Researcher: The starting design is a 63-residue minibinder: SEAEEELEEALETFDRRLSLAVNLFEAVAAGGEGLSDEEIRRIAEKNIEHLPKALEQLRRALQ

Its target is the dual-action ribosomal maturation protein DarP: MAKKRSKNEIDWTDEEEEIIWVSKSEIKRDSEHLKKLGAELIELTPQNLEKIPLDDDLKDAIRQAQSFKLEARRRQIQFIGKLLRNRDPEPIQEALDKVKNRHNQQQALLHKLELVRDQLVNMGDSSLEHLLTEHPQLDRQHLRNLIRGAQKEREANKPPKNYREIFQYLKTEIAE

Backbone model:
């Protein structure tokens, strides 16, 4: 007894772009993505949350989640994920990515300035000259005084006042 | 149709706002879970502001 062919052939020409096959795992991954998006929105500061295009219902749900802890918070994140499924998440994700990218760029710059401060204290004049080449707005004599002070503080095991001031000066002049 | 779209919007809005109120009730019933009295009041005031409006929108859409 012969069986029919297993399955209909799929025309892969133009229909590949129009046929979206979603497995159970892929549907679950989309839901996990939206829950992750909701969880990230909850972690935003009020200033950054205002940059996200949120309707009042979704904004109130997020603000409510920020007040919740433990199981109530977990359930509210799931609820926010459901709310996100009922609308286009792309504008929200895009705005969140912009906020995160700006934040990440800022954090990377500040971390770099910490490393520059350590180089200035450890290596002295050669690292100072390199820094001034890249940032000619910096005051050479002011920085040299701070560097010397930081080295003396470290040698004398004193509070690192000048060490901290190097970073604050660099932050103010370079990171604005 | 426009009327059907208005009704569905009103139902969805009411469902969301009712769910927000119920989520607060559940958190309080579970012992508050570190939620301060001030936070409970603020969230309750938000629900008092929005839930009656959502219900009225739904009532109008059903007429």
């Amino acid at each position: 007894m012969a069986k029919k062919r297993s399955k209909n052939e799929i025309d892969w020409t133009d229909e590949e772009e129009e046929i979206i096959w979603v497995s159970k795992s892929e549907i679950k991954r989309d839901s996990e993505h939206l829950k992750k998006l909701g969880a990230e929105l909850i972690e935003l500061t009020p200033q950054n949350l205002e940059k996200i295009p949120l309707d009042d219902d979704l904004k109130d749900a997020i603000r409510q989640a920020q007040s919740f802890k433990l199981e109530a918070r977990r359930r509210q994140i799931q609820f926010i994920g459901k709310l996100l499924r009922n609308r286009d998440p792309e504008p929200i994700q895009e705005a969140l990515d912009k906020v995160k990218n700006r934040h990440n760029q800022q954090q990377a710059l500040l971390h770099k300035l910490e490393l520059v401060r350590d180089q200035l204290v450890n290596m002295g004049d050669s690292s100072l000259e390199h820094l001034l080449t890249e940032h000619p707005q910096l005051d050479r004599q002011h920085l040299r005084n701070l560097i010397r002070g930081a080295q003396k503080e470290r040698e004398a095991n004193k509070p690192p006042k000048n060490y901290r001031e190097i970073f604050q000066y660099l932050k103010t002049e370079i990171a604005e | 149709s426009e009327a059907e779209e208005e009704l569905e919007e009103a139902l969805e809005t009411f469902d969301r706002r009712l769910s927000l109120a119920v989520n607060l009730f559940e958190a309080v019933a579970a012992g508050g879970e570190g939620l301060s009295d001030e936070e409970i009041r603020r969230i309750a005031e938000k629900n008092i502001e929005h839930l009656p409006k959502a219900l009225e929108q739904l009532r109008r859409a059903l007429q």

How does the binder sit?

Modeller: All structures and binding outcomes here are computed, not measured. Two binder helices and their connecting loop lie against a mostly helical surface. In the first helix, Ser19, Leu20, Leu24 and Ala27 cover DarP's Ala61, Phe68 and Phe79. Binder Arg16, Arg17 and Lys46 pair with an acidic patch at DarP Asp57 and Asp60, while binder Glu26 pairs with DarP Arg75.

Researcher: Binder Leu20 touches DarP Ala61, Gln64 and Phe79, while binder Asn23, Ala27 and Lys46 meet DarP Gln76, Phe68 and Asp60, respectively. What do Leu20Glu, Asn23Phe, Ala27Met and Lys46Tyr together do to binding?

Modeller: Predicted binding becomes far weaker, and no reliable pose emerges. Putting a charge in a hydrophobic contact may contribute, but the four effects cannot be separated.

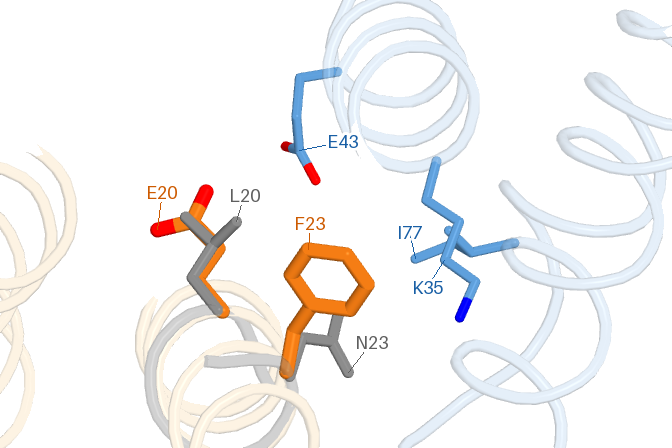
Leu20Glu and Asn23Phe, with old side chains gray, new ones orange, and DarP Lys35, Glu43 and Ile77 blue. The close-ups each come from a single predicted structure, whose polar contacts are dashed; the text goes by what most predictions agree on, which may be fewer bonds.

Researcher: Binder Arg17 pairs with DarP Asp57 and Asp60, and binder Ile43 rests on DarP Gln64. Would the starting design with Arg17Ser, Leu20Thr, Ile43Thr and Lys46His be a stronger or weaker candidate?

Modeller: Far weaker, the prediction suggests. Its placement is uncertain, perhaps because positive charges and hydrophobic bulk disappear together.

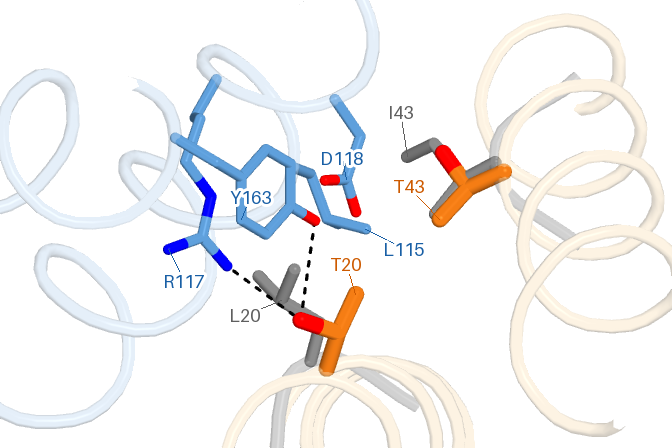
Leu20Thr and Ile43Thr, with DarP Leu115, Arg117, Asp118 and Tyr163.

Researcher: Binder Leu35, in the loop, lies against DarP Ser67 and Phe68, and binder Arg42 hydrogen-bonds to that serine. Can Ala27Val, Leu35Met, Arg42Gln and Ile43Thr together be considered beneficial?

Modeller: No, they are predicted to be highly detrimental. There is no dependable pose to inspect, though a disturbed fit around DarP Gln64 to Phe68 is plausible. The starting sequence remains the working design.

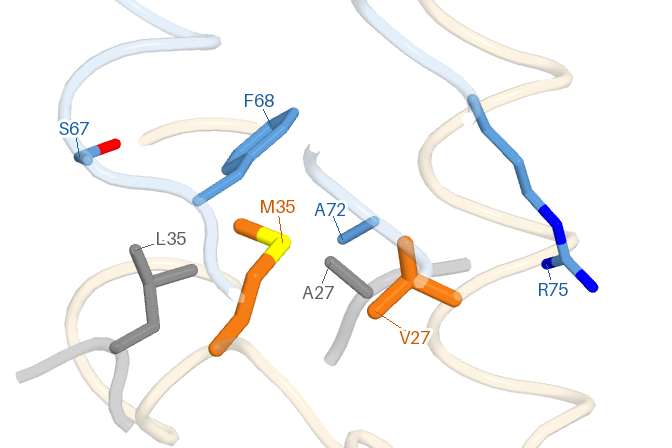
Leu35Met and Ala27Val, with DarP Ser67, Phe68, Ala72 and Arg75.

Researcher: Binder Ala30 and Gly32 have no lasting contacts, Glu33 hydrogen-bonds to the backbone of DarP Glu71 and Ala72, and binder His50 grazes DarP Asp60. Could Ala30Glu, Gly32Met, Glu33Ser and His50Lys weaken the interaction?

Modeller: Unlikely; they are predicted to strengthen it, and this mutant becomes the working design. Binder Glu30 and Lys50 form salt bridges with DarP Arg75 and Asp56, respectively. In the binder's loop, Met32 and Ser33 nestle against DarP Lys69 and Phe68 and bond to them backbone to backbone. Complementary charges and loop pairing probably help, though no single mutation can take the credit.

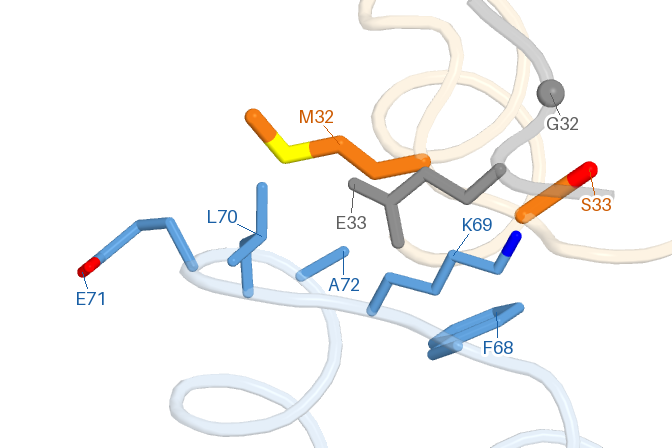
Glu33Ser and Gly32Met, with DarP Phe68 through Ala72.

Researcher: Gln57, in the binder's second helix, has no regular partner on DarP. Does Gln57Arg leave affinity intact?

Modeller: Predicted affinity actually rises slightly, so the mutation is kept. The arginine finds no steady partner either, so contacts do not explain the gain.

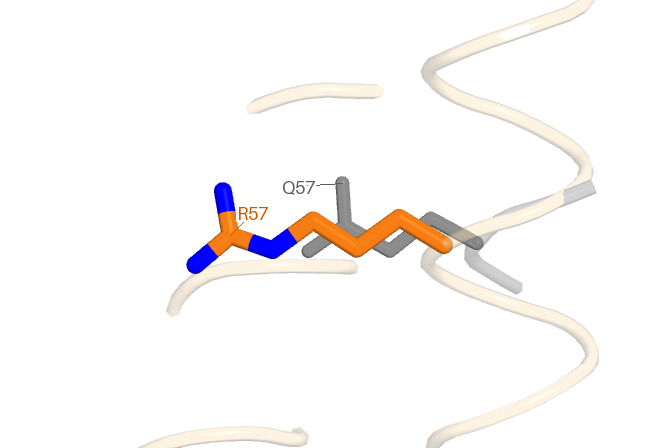
Gln57Arg, with no DarP residue close enough to draw.

Researcher: Binder Arg17 still bridges DarP Asp57 and Asp60. What consequence does Arg17Asn have?

Modeller: Modelled binding becomes weaker, so arginine stays. Asparagine only brushes DarP Asp57, and being short and neutral it cannot replace the salt bridges, which likely explains the loss.

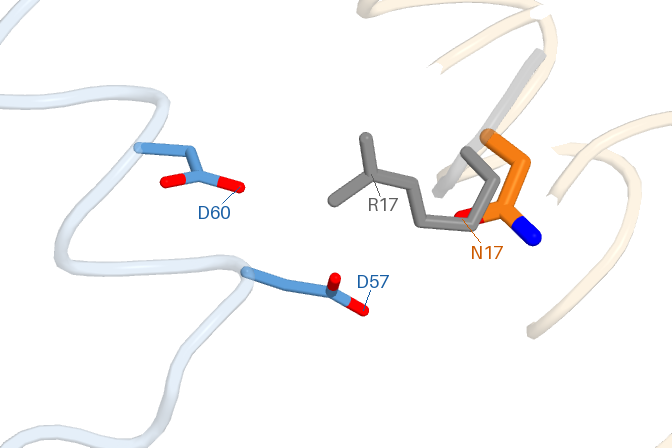
Arg17Asn, with DarP Asp57 and Asp60.

Researcher: Binder Ser33 sits against DarP Phe68 and bonds to its backbone. Would Ser33Val make a stronger or weaker candidate?

Modeller: Neither; it seems equivalent in the prediction, and serine stays. Valine touches DarP Ser67 and Phe68 without that bond, while binder Gly34 gains a backbone bond to DarP Ser67. The loop may simply trade one attachment for another.

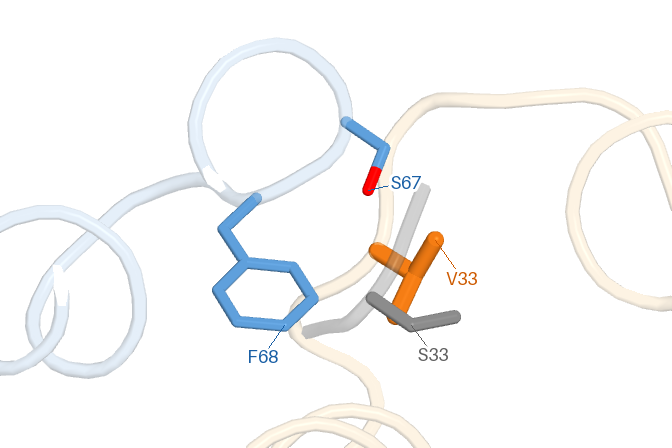
Ser33Val, with DarP Ser67 and Phe68.

Researcher: Binder Asp15 now pairs with DarP Lys82, and binder Lys46 with DarP Asp56 and Asp60. Binder Arg16 meets DarP Asp57 and Leu83, and binder Asn23 bonds to DarP Gln76. Is combining Asp15Tyr, Arg16His, Asn23Phe and Lys46His beneficial?

Modeller: No, it is computed to be very detrimental and is dropped. The binder sits differently, with its His16 at DarP Arg75, Gln76 and Phe79, and its His46 at DarP Gln64 and Phe68. Removing several salt bridges at once may release the original pose.

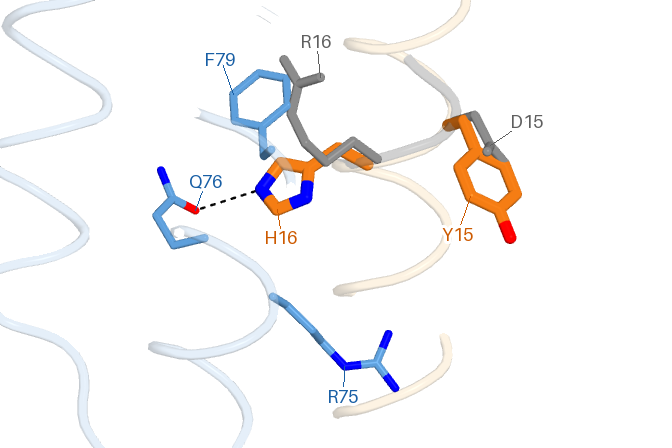
Arg16His and Asp15Tyr, with DarP Arg75, Gln76 and Phe79.

Researcher: Could Asp15Glu alone, at that salt bridge to DarP Lys82, weaken the interaction?

Modeller: Unlikely; binding is expected to stay similar. Glutamate keeps the bridge, suggesting that either acid can reach. The working design retains aspartate.

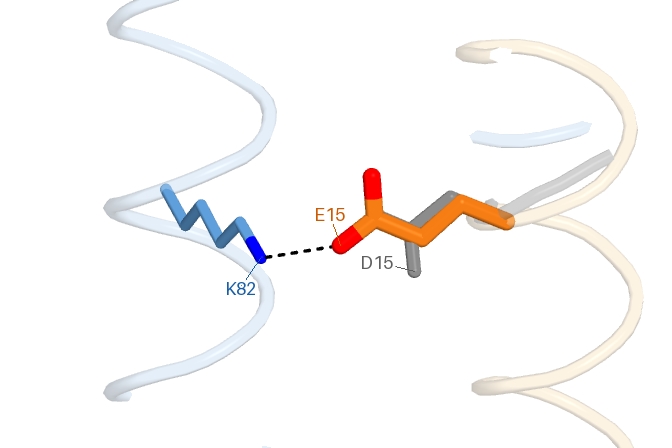
Asp15Glu, with DarP Lys82.

Researcher: Does Lys46His alone, replacing a partner of DarP Asp56 and Asp60, leave affinity intact?

Modeller: Yes, predicted affinity is about the same, though the mutation is not adopted. Histidine hydrogen-bonds to DarP Asp60, which may offset the lost salt bridges. By itself, then, it does not account for the large losses in the combinations containing it.

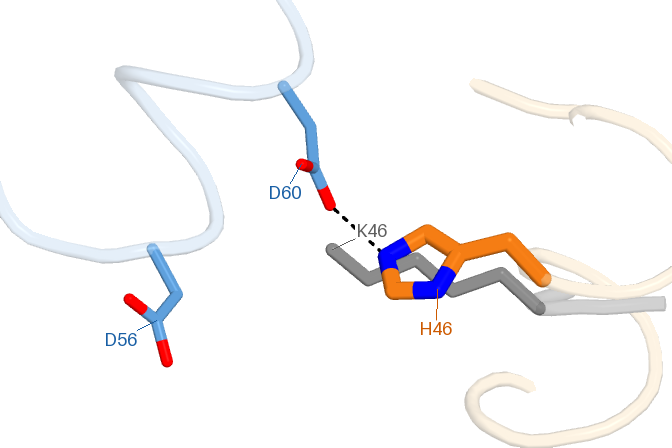
Lys46His, with DarP Asp56 and Asp60.

Researcher: Leu24, in the binder's first helix, leans on DarP Phe68. How does Leu24Phe affect binding?

Modeller: Predicted binding becomes slightly stronger, and the mutation joins the working design. The ring only skims DarP Gln64 and Phe68, so the contacts offer no clear reason.

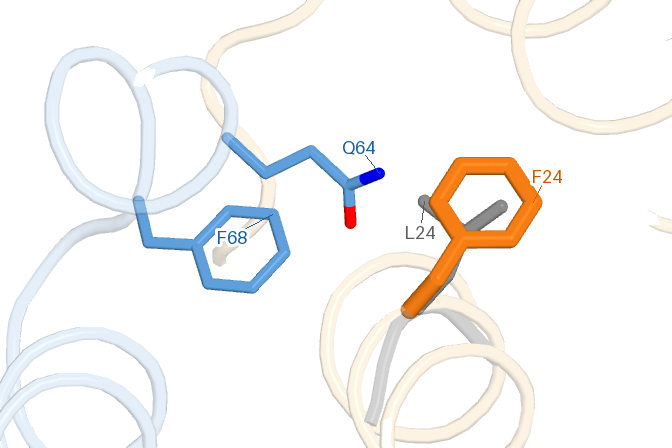
Leu24Phe, with DarP Gln64 and Phe68.

Researcher: Binder Ser19, Glu26 and Lys50 meet DarP Phe79, Arg75 and Asp56, respectively, and binder Met32 lies along DarP Lys69 to Ala72. Would a mutant with Ser19Thr, Glu26Asp, Met32Leu and Lys50Asn be stronger or weaker?

Modeller: Neither; it is modelled as equivalent and is not kept. Binder Thr19 and Leu32 preserve similar contacts, including the backbone bond to DarP Lys69, while binder Asp26 and Asn50 form no salt bridges. Those bridges seem dispensable in this combination.

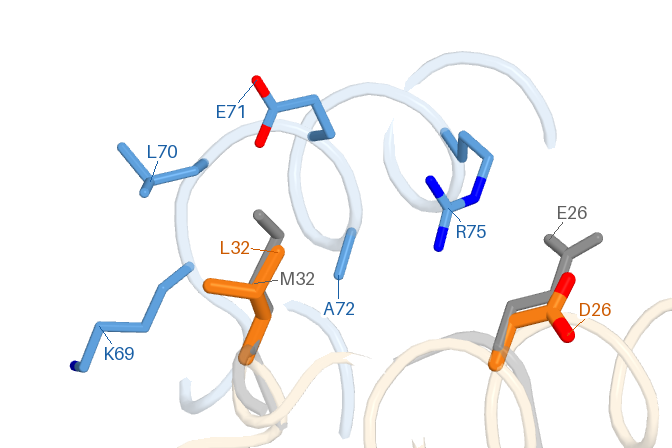
Met32Leu and Glu26Asp, with DarP Lys69 through Ala72 and Arg75.

Researcher: Gly34, in the binder's loop, lightly contacts DarP Ser67 and Lys69. Can Gly34Leu be regarded as beneficial?

Modeller: No, it is predicted to be detrimental, so glycine stays. Leucine gains packing and a backbone bond with DarP Ser67, but binder Ser33 loses its hold on DarP Phe68, and binder Ile43 leaves DarP Gln64. Glycine may permit a loop shape that leucine disfavors.

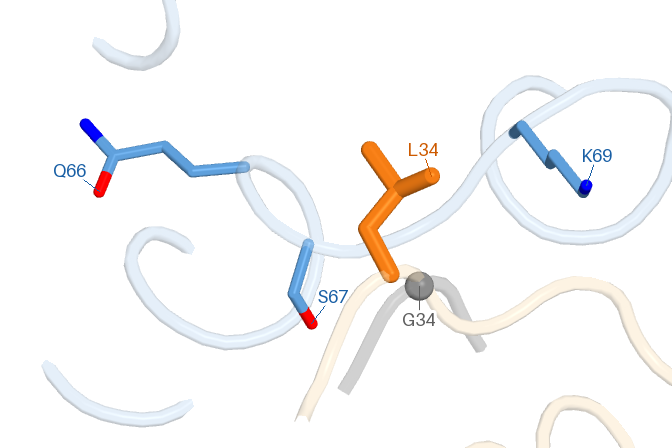
Gly34Leu, with DarP Gln66, Ser67 and Lys69.

Researcher: Binder Ala27 rests on DarP Phe68, which binder Phe24 skims, and binder Ser19 and Lys50 still meet DarP Phe79 and Asp56. Could Ser19Met, Phe24Asn, Ala27Phe and Lys50Asn weaken the interaction?

Modeller: Yes, the prediction is a large weakening, and the mutant is dropped. The pose shifts: binder Phe27 lies among DarP Phe68, Ala72, Arg75 and Gln76, while binder Arg16 and Leu20 lose some packing. The bulky ring may displace the helix, but its effect is not isolated.

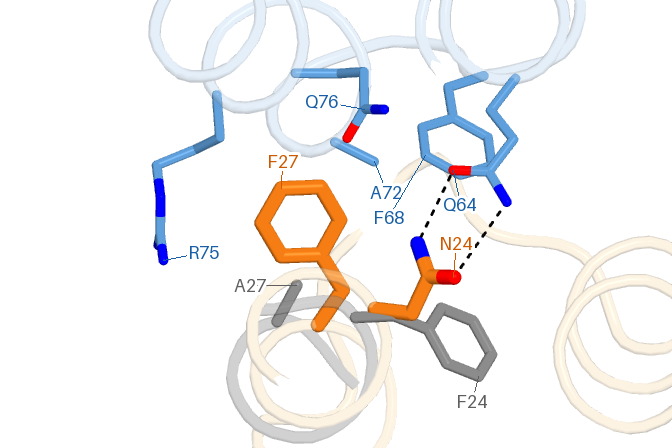
Ala27Phe and Phe24Asn, with DarP Gln64, Phe68, Ala72, Arg75 and Gln76.

Researcher: Which design is best overall?

Modeller: The one carrying Leu24Phe, Ala30Glu, Gly32Met, Glu33Ser, His50Lys and Gln57Arg. It is predicted to bind far better than the start, with a confidently modelled interface. Its sequence is: SEAEEELEEALETFDRRLSLAVNFFEAVAEGMSGLSDEEIRRIAEKNIEKLPKALERLRRALQ

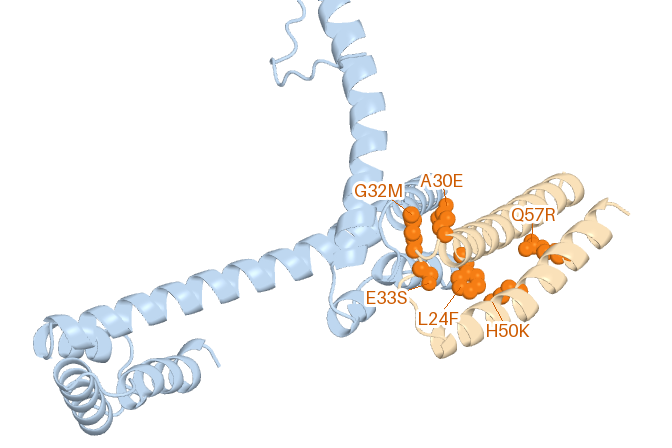
The final complex, with DarP pale blue, the binder pale orange and side chains that differ from the start as orange spheres.

Researcher: What does DarP want from a binder?

Modeller: The predictions favor a hydrophobic center flanked by complementary charges. Binder Leu20 covers DarP Ala61 and Phe79, a small Ala27 fits against DarP Phe68, and binder Asn23 and Ile43 meet DarP Gln76 and Gln64, though these positions change only in combinations. Phenylalanine has a slight edge over leucine at binder position 24.

Positive side chains suit DarP Asp56, Asp57 and Asp60. Binder Arg17 has the clearest support, while Lys46 and Lys50 appear more replaceable. Glutamates at binder positions 26 and 30 face DarP Arg75. The binder's loop does best pairing its backbone with DarP's, using methionine or leucine at 32, serine or valine at 33, and glycine at 34.

The predictions disfavor removing the charge at binder position 17, putting leucine at 34, or replacing several central contacts at once.